Engineer: This site mixes greasy side chains, exposed strand backbone and an acidic loop, so a binder has to bury the first while finding partners for the rest. The target is a NADAR domain-containing protein from Clostridium botulinum, and the binder is a nanobody, numbered sequentially along its chain.

Target: MNKNLEKKSKNILKLENLKGLKRIVYKGNYYKFNQNPALKKYLIEAKGLILVETSPYDKIWGIGLSEEDPRAWDSNQWLGTNWLGIVLTRLRDDLIKKEKI

Starting nanobody: QVQLQESGGGLEQPGGSLRLSCATSGVTSRIGIIGWYRQAPGKQRELVATFSSRGKINYADFVEGRFTISRDNAKNTVYLQMNGLRPEDTAVYYCHAGARHGPFSPGPQYWGQGTQVTVSS

Modelled complex:
């Protein structure tokens, strides 16, 4: 097998696995927030904010920074992609739309 | 909802000192980080110093030990003691607070209106 084709195949599989994880995380958080009115209220009240996962150890699901690092408060300085924050932002927006808030 | 009011700016000579104050009010128990930024004419706003709610302090490299950030929790006030002032320290100094929103952090951010520091050559 051509090494370039094999590398492309591995990258495609890795991307599909990560997309699956995003859907699982979304679904888990959908139930978490709908089963806890206080948490759901905080999520909905965050309308207009960029939701963020502060983790110095996770540059995919988080921003690679703790909240004690001033760079965490400026998205131009983040070290990670914040996938959890993106998923929670989508969930918040979906809940606002569904409940006509 | 956090309000920030800076004071203590002014005109100073090189080598002089100033103490800036940032009085905080509103829902201050949610503040996760607070500190000072500055903006000189024609330049972007830059970090000077921060104080986290857990006590971690960060200084920009240009501070070079000349400035000290401190906090008086009883007065809900954060200070910046500025010693060894240089003409390049001339800027508007802004207090900044970043707050939590329930379990979410970073949450909303707040800025004061700024206080002018001018160091004449």
């Amino acid at each position: 097998m051509n090494k370039n084709l094999e590398k492309k195949s591995k990258n495609i599989l890795k991307l599909e696995n990560l997309k699956g994880l995003k859907r699982i995380v979304y679904k888990g958080n959908y139930y978490k927030f709908n089963q806890n009115p206080a948490l759901k209220k905080y999520l909905i009240e965050a309308k207009g904010l960029i939701l963020v996962e502060t983790s110095p150890y996770d540059k995919i699901w988080g921003i690679g920074l703790s909240e004690e690092d001033p760079r965490a408060w400026d998205s131009n300085q983040w070290l990670g992609t914040n996938w959890l924050g993106i998923v929670l932002t989508r969930l918040r927006d979906d809940l606002i739309k569904k409940e006509k808030i | 909802q956090v309000q920030l009011q800076e004071s203590g700016g002014g005109l100073e000579q090189p080598g002089g000192s100033l103490r800036l104050s940032c009085a905080t009010s509103g829902v201050t128990s949610r503040i996760g980080i607070i500190g000072w930024y500055r903006q000189a004419p024609g330049k972007q706003r830059e970090l000077v110093a921060t104080f986290s709610s857990r006590g971690k302090i960060n200084y920009a490299d240009f501070v070079e030990g000349r400035f000290t950030i401190s906090r008086d929790n009883a007065k809900n006030t954060v200070y910046l003691q500025m010693n060894g002032l240089r003409p390049e320290d001339t800027a508007v100094y802004y207090c900044h607070a970043g707050a939590r929103h329930g379990p979410f952090s970073p949450g909303p951010q707040y800025w004061g209106q700024g206080t002018q520091v001018t160091v004449s050559s």

Analyst: All structures and effects here come from comparing computed models, and none is measured. At the start, the binder's CDR2 meets target E68 and P70, while CDR3 stretches from the helix carrying target Y42 across to W73.

Engineer: Would T50I+F104Y likely compromise the binder's hold?

Analyst: Yes, the predicted loss is large. Binder T50 in CDR2 rests on target P70, and F104 in CDR3 sits among target F33, Y42, L43 and L51. The variant has no reliable placement. A hydroxyl may be unwelcome in that greasy pocket, but either substitution could be responsible.

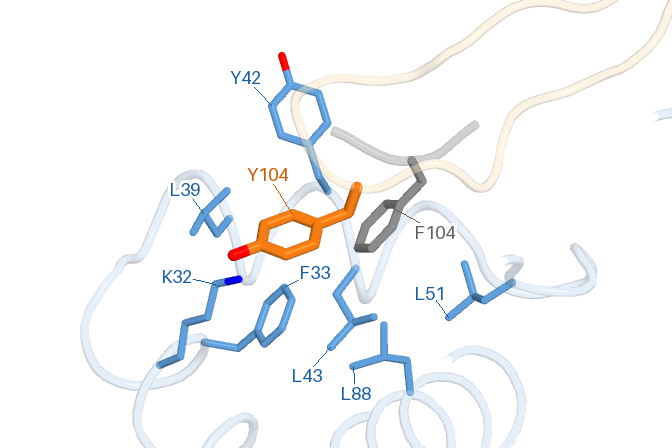
F104Y overlaid on the parent pose near target F33, Y42, L43 and L51, with the old side chain gray, the new one orange and target residues blue. In every panel, a dashed line is a polar contact in that particular model; the description keeps to bonds found in a majority of the models.

Engineer: Does K56E+G98A+G102V+P103H weaken or strengthen binding?

Analyst: It weakens predicted binding sharply. In the parent, binder K56 lies against target E68, G98 grazes W73, and G102 and P103 adjoin Y42. No dependable pose emerges. Replacing glycines and a proline could reshape CDR3, though the cause is unresolved.

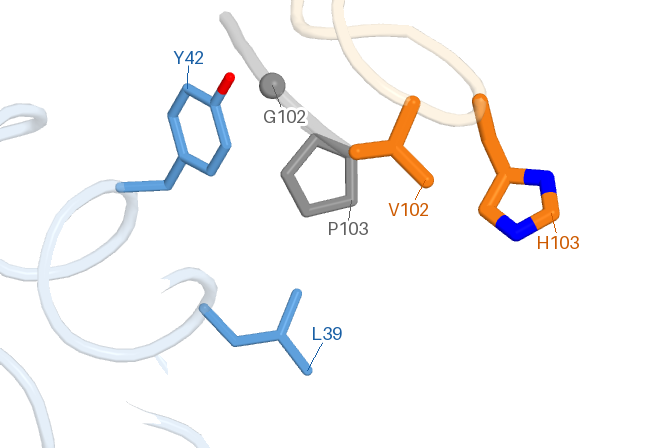
P103H and G102V overlaid on the parent pose beside target L39 and Y42.

Engineer: Should I33V+F104Y be considered a gain-of-binding variant?

Analyst: No, it loses heavily in the prediction, again without a trustworthy pose. Valine shortens binder I33, the CDR1 residue covering target P70 and W73. Suspicion of F104Y grows, although it is never tested alone.

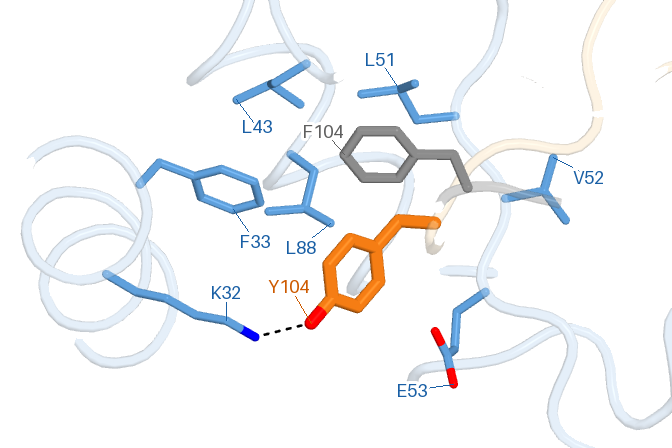
F104Y near target F33, L43, L51 and V52.

Engineer: Would you expect R54K+F104L to loosen the hold?

Analyst: Yes, I expect it to loosen greatly. Binder K54 keeps arginine's salt bridge to target E68, but L104 retains only L51 from the pocket. I infer that this pocket suits phenylalanine, which is broader than leucine and lacks tyrosine's hydroxyl.

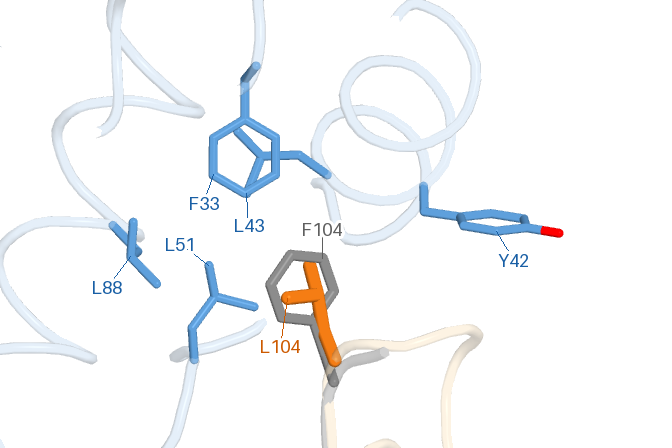
F104L near target F33, Y42, L43 and L51.

Engineer: Assume G98T+A99R+S105A+G107D were introduced. Is binding predicted to drop?

Analyst: Yes, it is predicted to drop steeply. These CDR3 substitutions remove the hydroxyl of S105, which bonds to target E67, and enlarge small residues skimming target W73 and L49. New charges may suit that nonpolar surface poorly, but the modelled pose is too uncertain to tell.

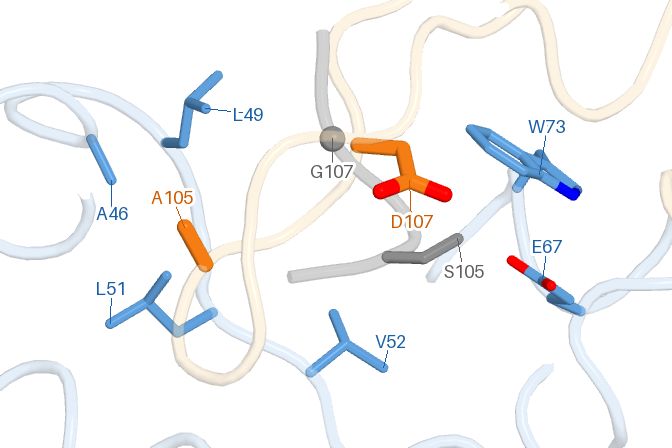
S105A and G107D overlaid on the parent pose near target L49, V52, E67 and W73.

Engineer: Would K56E+P106V likely compromise the hold?

Analyst: Unlikely; the modelled hold tightens, and this becomes the parent sequence. Binder E56 still touches target E68. V106 keeps proline's contacts with target V52, T54 and W73 but loses A72, and binder S105 loses its bond to E67. The contacts don't explain the gain, though removing proline may let CDR3 settle differently.

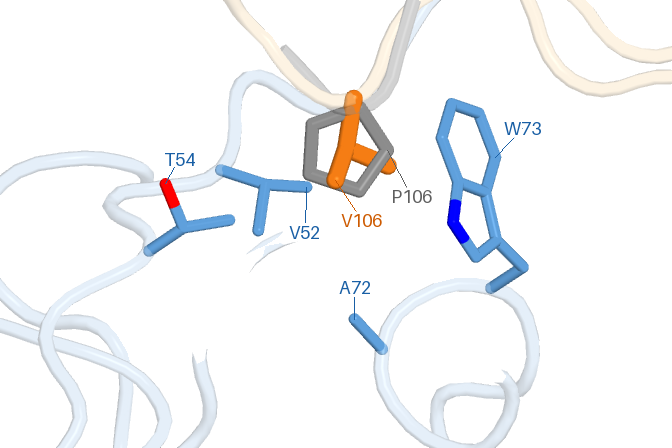
P106V beside target V52, T54, A72 and W73.

Engineer: Does H101Y+G107L+P108K+Q109R weaken or strengthen binding?

Analyst: It strengthens predicted binding, and all four carry forward. Where glycine made little contact, binder L107 pairs backbones with target I50 and nestles against I50, W73, S75 and W78. Y101 gives up histidine's contacts with target Y42 but reaches L49, keeping E45 and A46. K108 stays on target L49, and R109 keeps the backbone bond to W73 while adding D74. Strand pairing with nonpolar burial is a plausible reason, though no substitution is isolated.

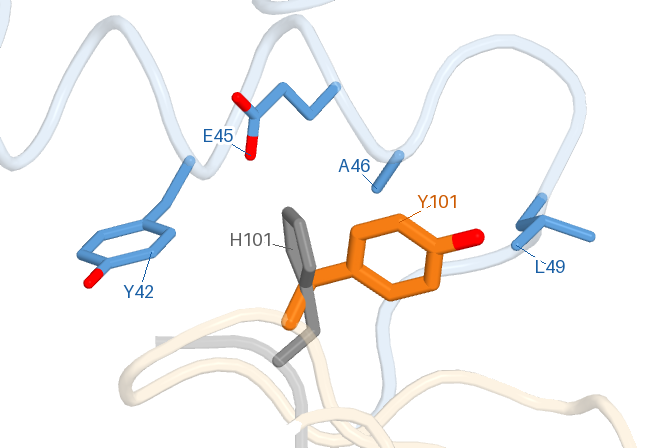
H101Y beside target Y42, E45, A46 and L49.

Engineer: Should R30Y+A99M be considered a gain-of-binding variant?

Analyst: No, predicted binding is neutral, so the parent stays. In CDR1, Y30 contacts target Y42 and hydrogen bonds to E45, which arginine only brushed. M99 keeps the backbone bond to target W73. Weaker CDR2 engagement with target E68 may offset the additions.

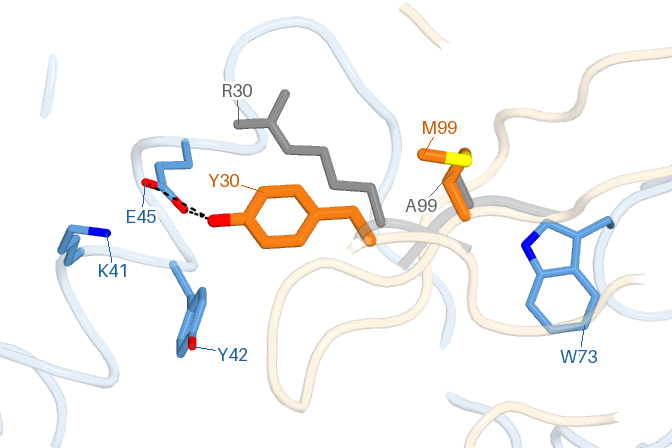
R30Y and A99M near target Y42, E45 and W73.

Engineer: Would you expect L107Y+K108I to loosen the hold?

Analyst: Yes, the modelled hold loosens greatly. Binder Y107 keeps leucine's partners and adds a hydrogen bond to target S75, while I108 still touches L49. However, binder A99 and V106 lose their backbone bonds to target W73. The new shapes may push the loop out of position.

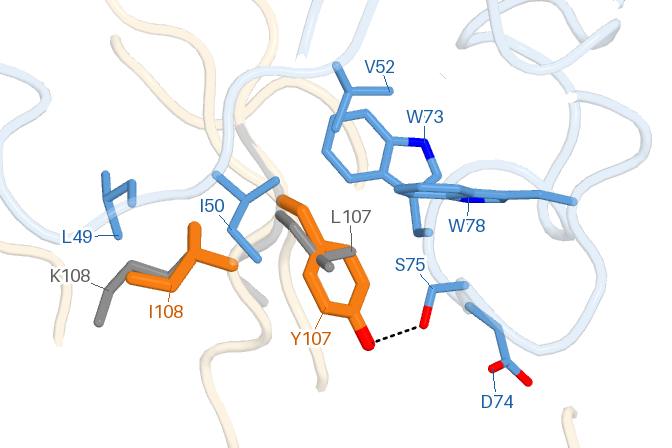
L107Y and K108I near target L49, I50, W73, S75 and W78.

Engineer: Assume R30T+K108Y were introduced. Is binding predicted to drop?

Analyst: Yes, it is predicted to drop a long way. Binder T30 loses arginine's faint contact with target E45, and Y108 remains on L49. Farther off, binder I33 and T50 leave target P70. That suggests a shifted binder, which the local contacts don't explain.

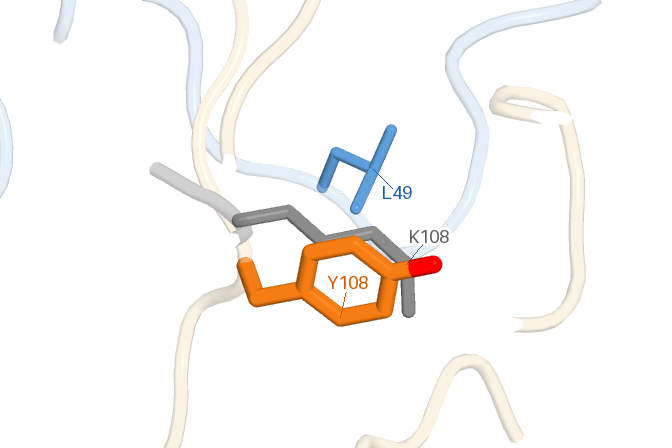
K108Y beside target L49.

Engineer: Would T50N+S52E likely compromise the hold?

Analyst: Yes, likely compromising it. Binder N50 loses threonine's contact with target P70. E52 replaces a serine that hydrogen bonds to target E68, putting negative charge beside both E67 and E68. Repulsion is a reasonable inference, and binder R54 also loses its salt bridge to E67.

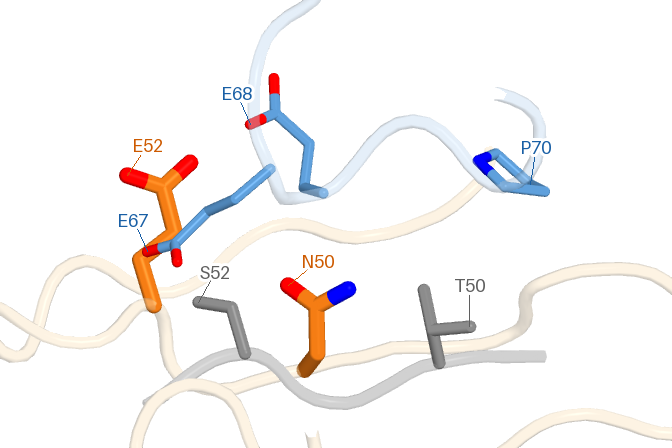
S52E and T50N near target E67, E68 and P70.

Engineer: Does R100V+Y101L weaken or strengthen binding?

Analyst: It weakens predicted binding severely. Binder V100 reaches target E67 and W73, where arginine had no stable partner, but L101 loses tyrosine's contacts with E45, A46 and L49. Binder T50 also leaves target P70, so the disturbance seems to spread beyond CDR3.

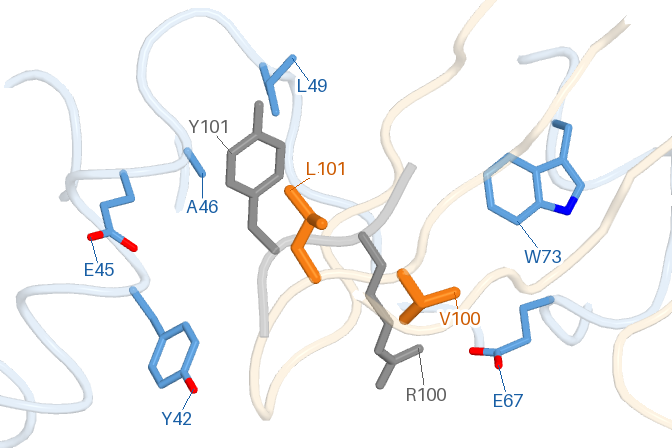
Y101L and R100V near target E45, A46, L49, E67 and W73.

Engineer: Should S52G+S105V be considered a gain-of-binding variant?

Analyst: Yes, it gains predicted binding and becomes the parent sequence. Binder V105 keeps serine's backbone pairing with target V52 and adds side-chain contact with V52, T54 and W73. Valine favors strand geometry and suits this largely nonpolar patch. G52 gives up serine's hydrogen bond to target E68, but binder S53 now bonds there. Either substitution could contribute.

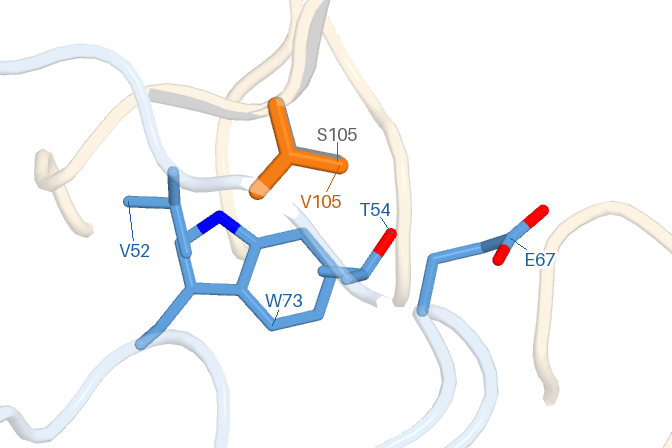
S105V near target V52, T54, E67 and W73.

Engineer: Would you expect A99D+L107M to loosen the hold?

Analyst: Yes, I expect it to loosen. Binder D99 loses alanine's backbone bond to target W73 and brings charge near nonpolar L49. M107 stays paired with target I50 but trades W73 for V52 and S75. Both retreat from the tryptophan, which may explain the loss.

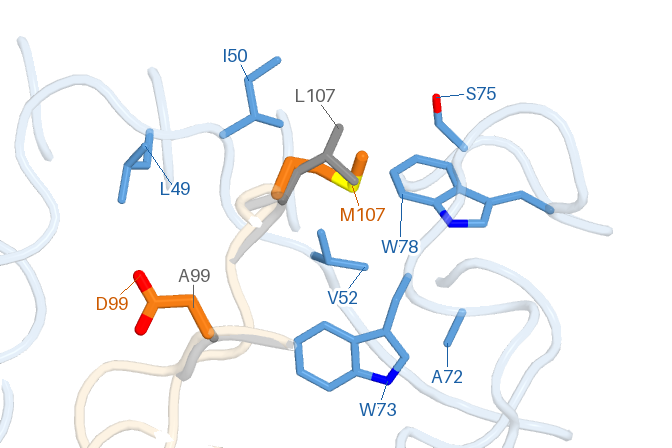
L107M and A99D near target L49, I50, V52, W73 and W78.

Engineer: Assume E56K+A99P were introduced. Is binding predicted to drop?

Analyst: No, it is predicted to stay level, and the parent remains. Restoring binder K56 removes a like-charge pairing with target E68 and keeps the backbone bond there. P99 preserves the bond to target W73. Binder R54 gains a salt bridge to E68 while S53 loses a hydrogen bond there, perhaps an even exchange.

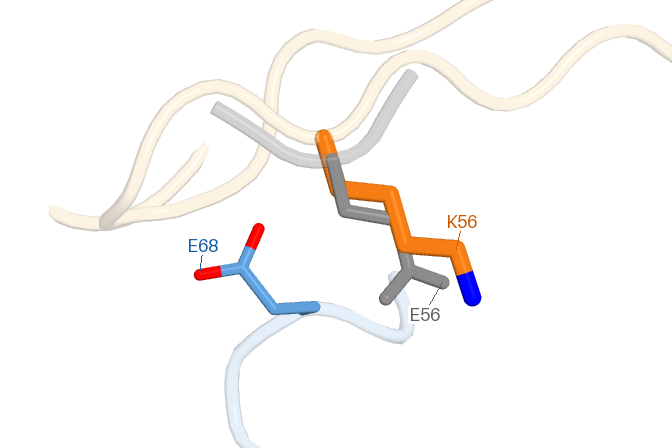
E56K beside target E68.

Engineer: Would R54Y+G55K+G98Q+R109I likely compromise the hold?

Analyst: Yes, the predicted loss is large. Binder Y54 forfeits arginine's salt bridge to target E67 and backbone bond to E68, and K55 loses glycine's light touch on E68. Q98 and I109 contact target W73, but R109's hydrogen bond is gone. Binder I33 and T50 also leave target P70, so several anchors give way together.

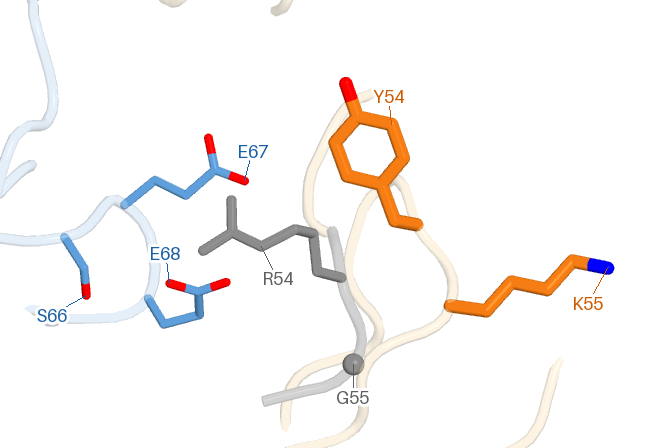
R54Y and G55K near target S66, E67 and E68.

Engineer: Does E56K+A99S weaken or strengthen binding?

Analyst: Neither; predicted binding is steady, and the parent is kept. Binder K56 and S99 preserve the backbone bonds to target E68 and W73. Charge at 56 appears to matter little, hinting that P106V drove the earlier gain alongside K56E.

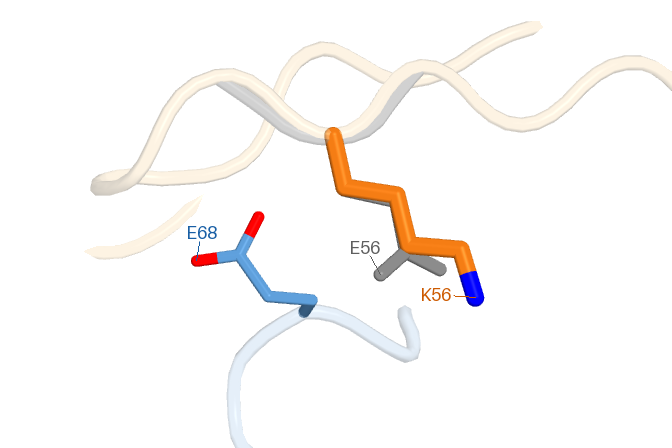
E56K next to target E68.

Engineer: Should R30N+G52S+E56K+K108G be considered a gain-of-binding variant?

Analyst: No, it loses predicted binding. Binder N30 lacks the salt bridge that R30 now makes with target E45, and G108 largely abandons L49. S52 regains its hydrogen bond to target E68, but binder S53 and K56 lose their bonds there. Since E56K is tolerated elsewhere, the other substitutions are likelier causes.

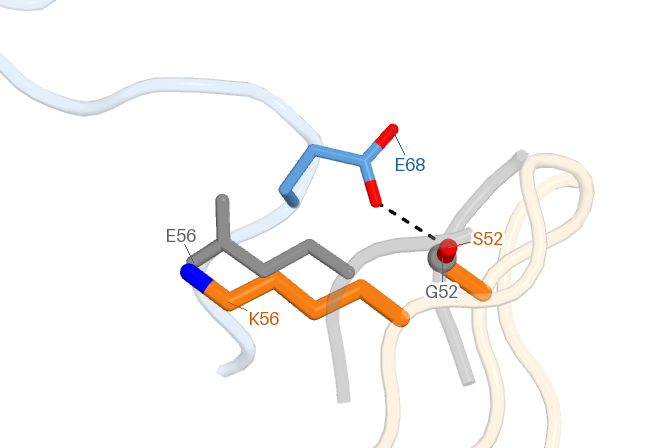
E56K and G52S beside target E68.

Engineer: Would you expect T50S+Y101M to loosen the hold?

Analyst: No, the modelled hold is about unchanged, so the parent stands. Binder S50 still meets target P70, and M101 keeps E45 and A46 while losing L49. Flexible methionine may reach this helix where branched leucine does not, although each comes with a different partner substitution.

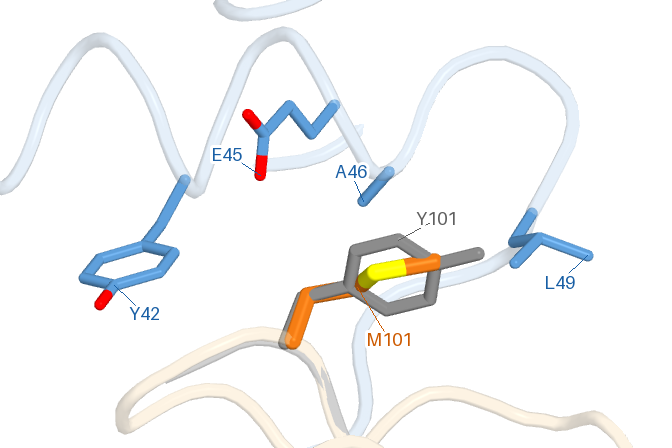
Y101M near target Y42, E45, A46 and L49.

Engineer: Which design comes out best overall?

Analyst: The one carrying S52G+K56E+H101Y+S105V+P106V+G107L+P108K+Q109R. It is predicted to bind far better than the start, with a confidently modelled interface.

Final nanobody: QVQLQESGGGLEQPGGSLRLSCATSGVTSRIGIIGWYRQAPGKQRELVATFGSRGEINYADFVEGRFTISRDNAKNTVYLQMNGLRPEDTAVYYCHAGARYGPFVVLKRYWGQGTQVTVSS

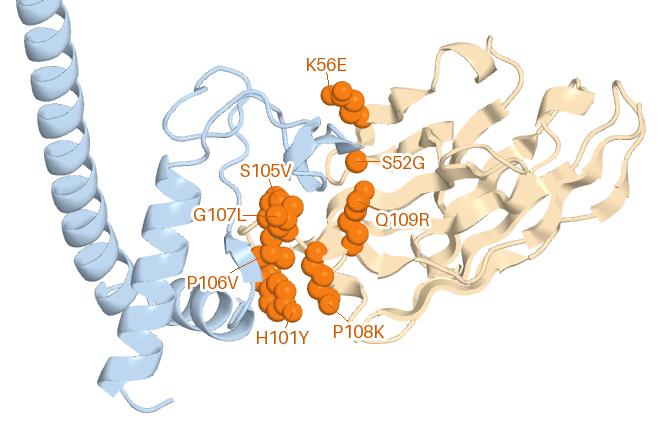
The whole final complex, with the target pale blue, the binder pale orange and side chains that differ from the start shown as orange spheres.

Engineer: What does this target want from a binder?

Analyst: The predictions favor a nonpolar CDR3 running along the target strand. Binder F104 fills the pocket of target F33, Y42, L43 and L51. Valines at 105 and 106 and leucine at 107 lie along that strand, with 105 and 107 pairing backbones with target V52 and I50. Binder 99, 106 and R109 hydrogen bond to target W73, tyrosine or methionine at 101 covers E45 and A46, and K108 rests on L49.

Outside CDR3, they favor binder I33 and a small hydroxyl residue at 50 against target P70. Glycine at 52 accompanies S53 bonding to target E68, and R54 pairs with E67. Position 56 accepts either charge.

They disfavor variants that replace F104 or K108, put an acid at 52 or 99, enlarge 107 to tyrosine, or strip the positive charge from 54. Because substitutions always come in groups, each of these preferences remains an inference.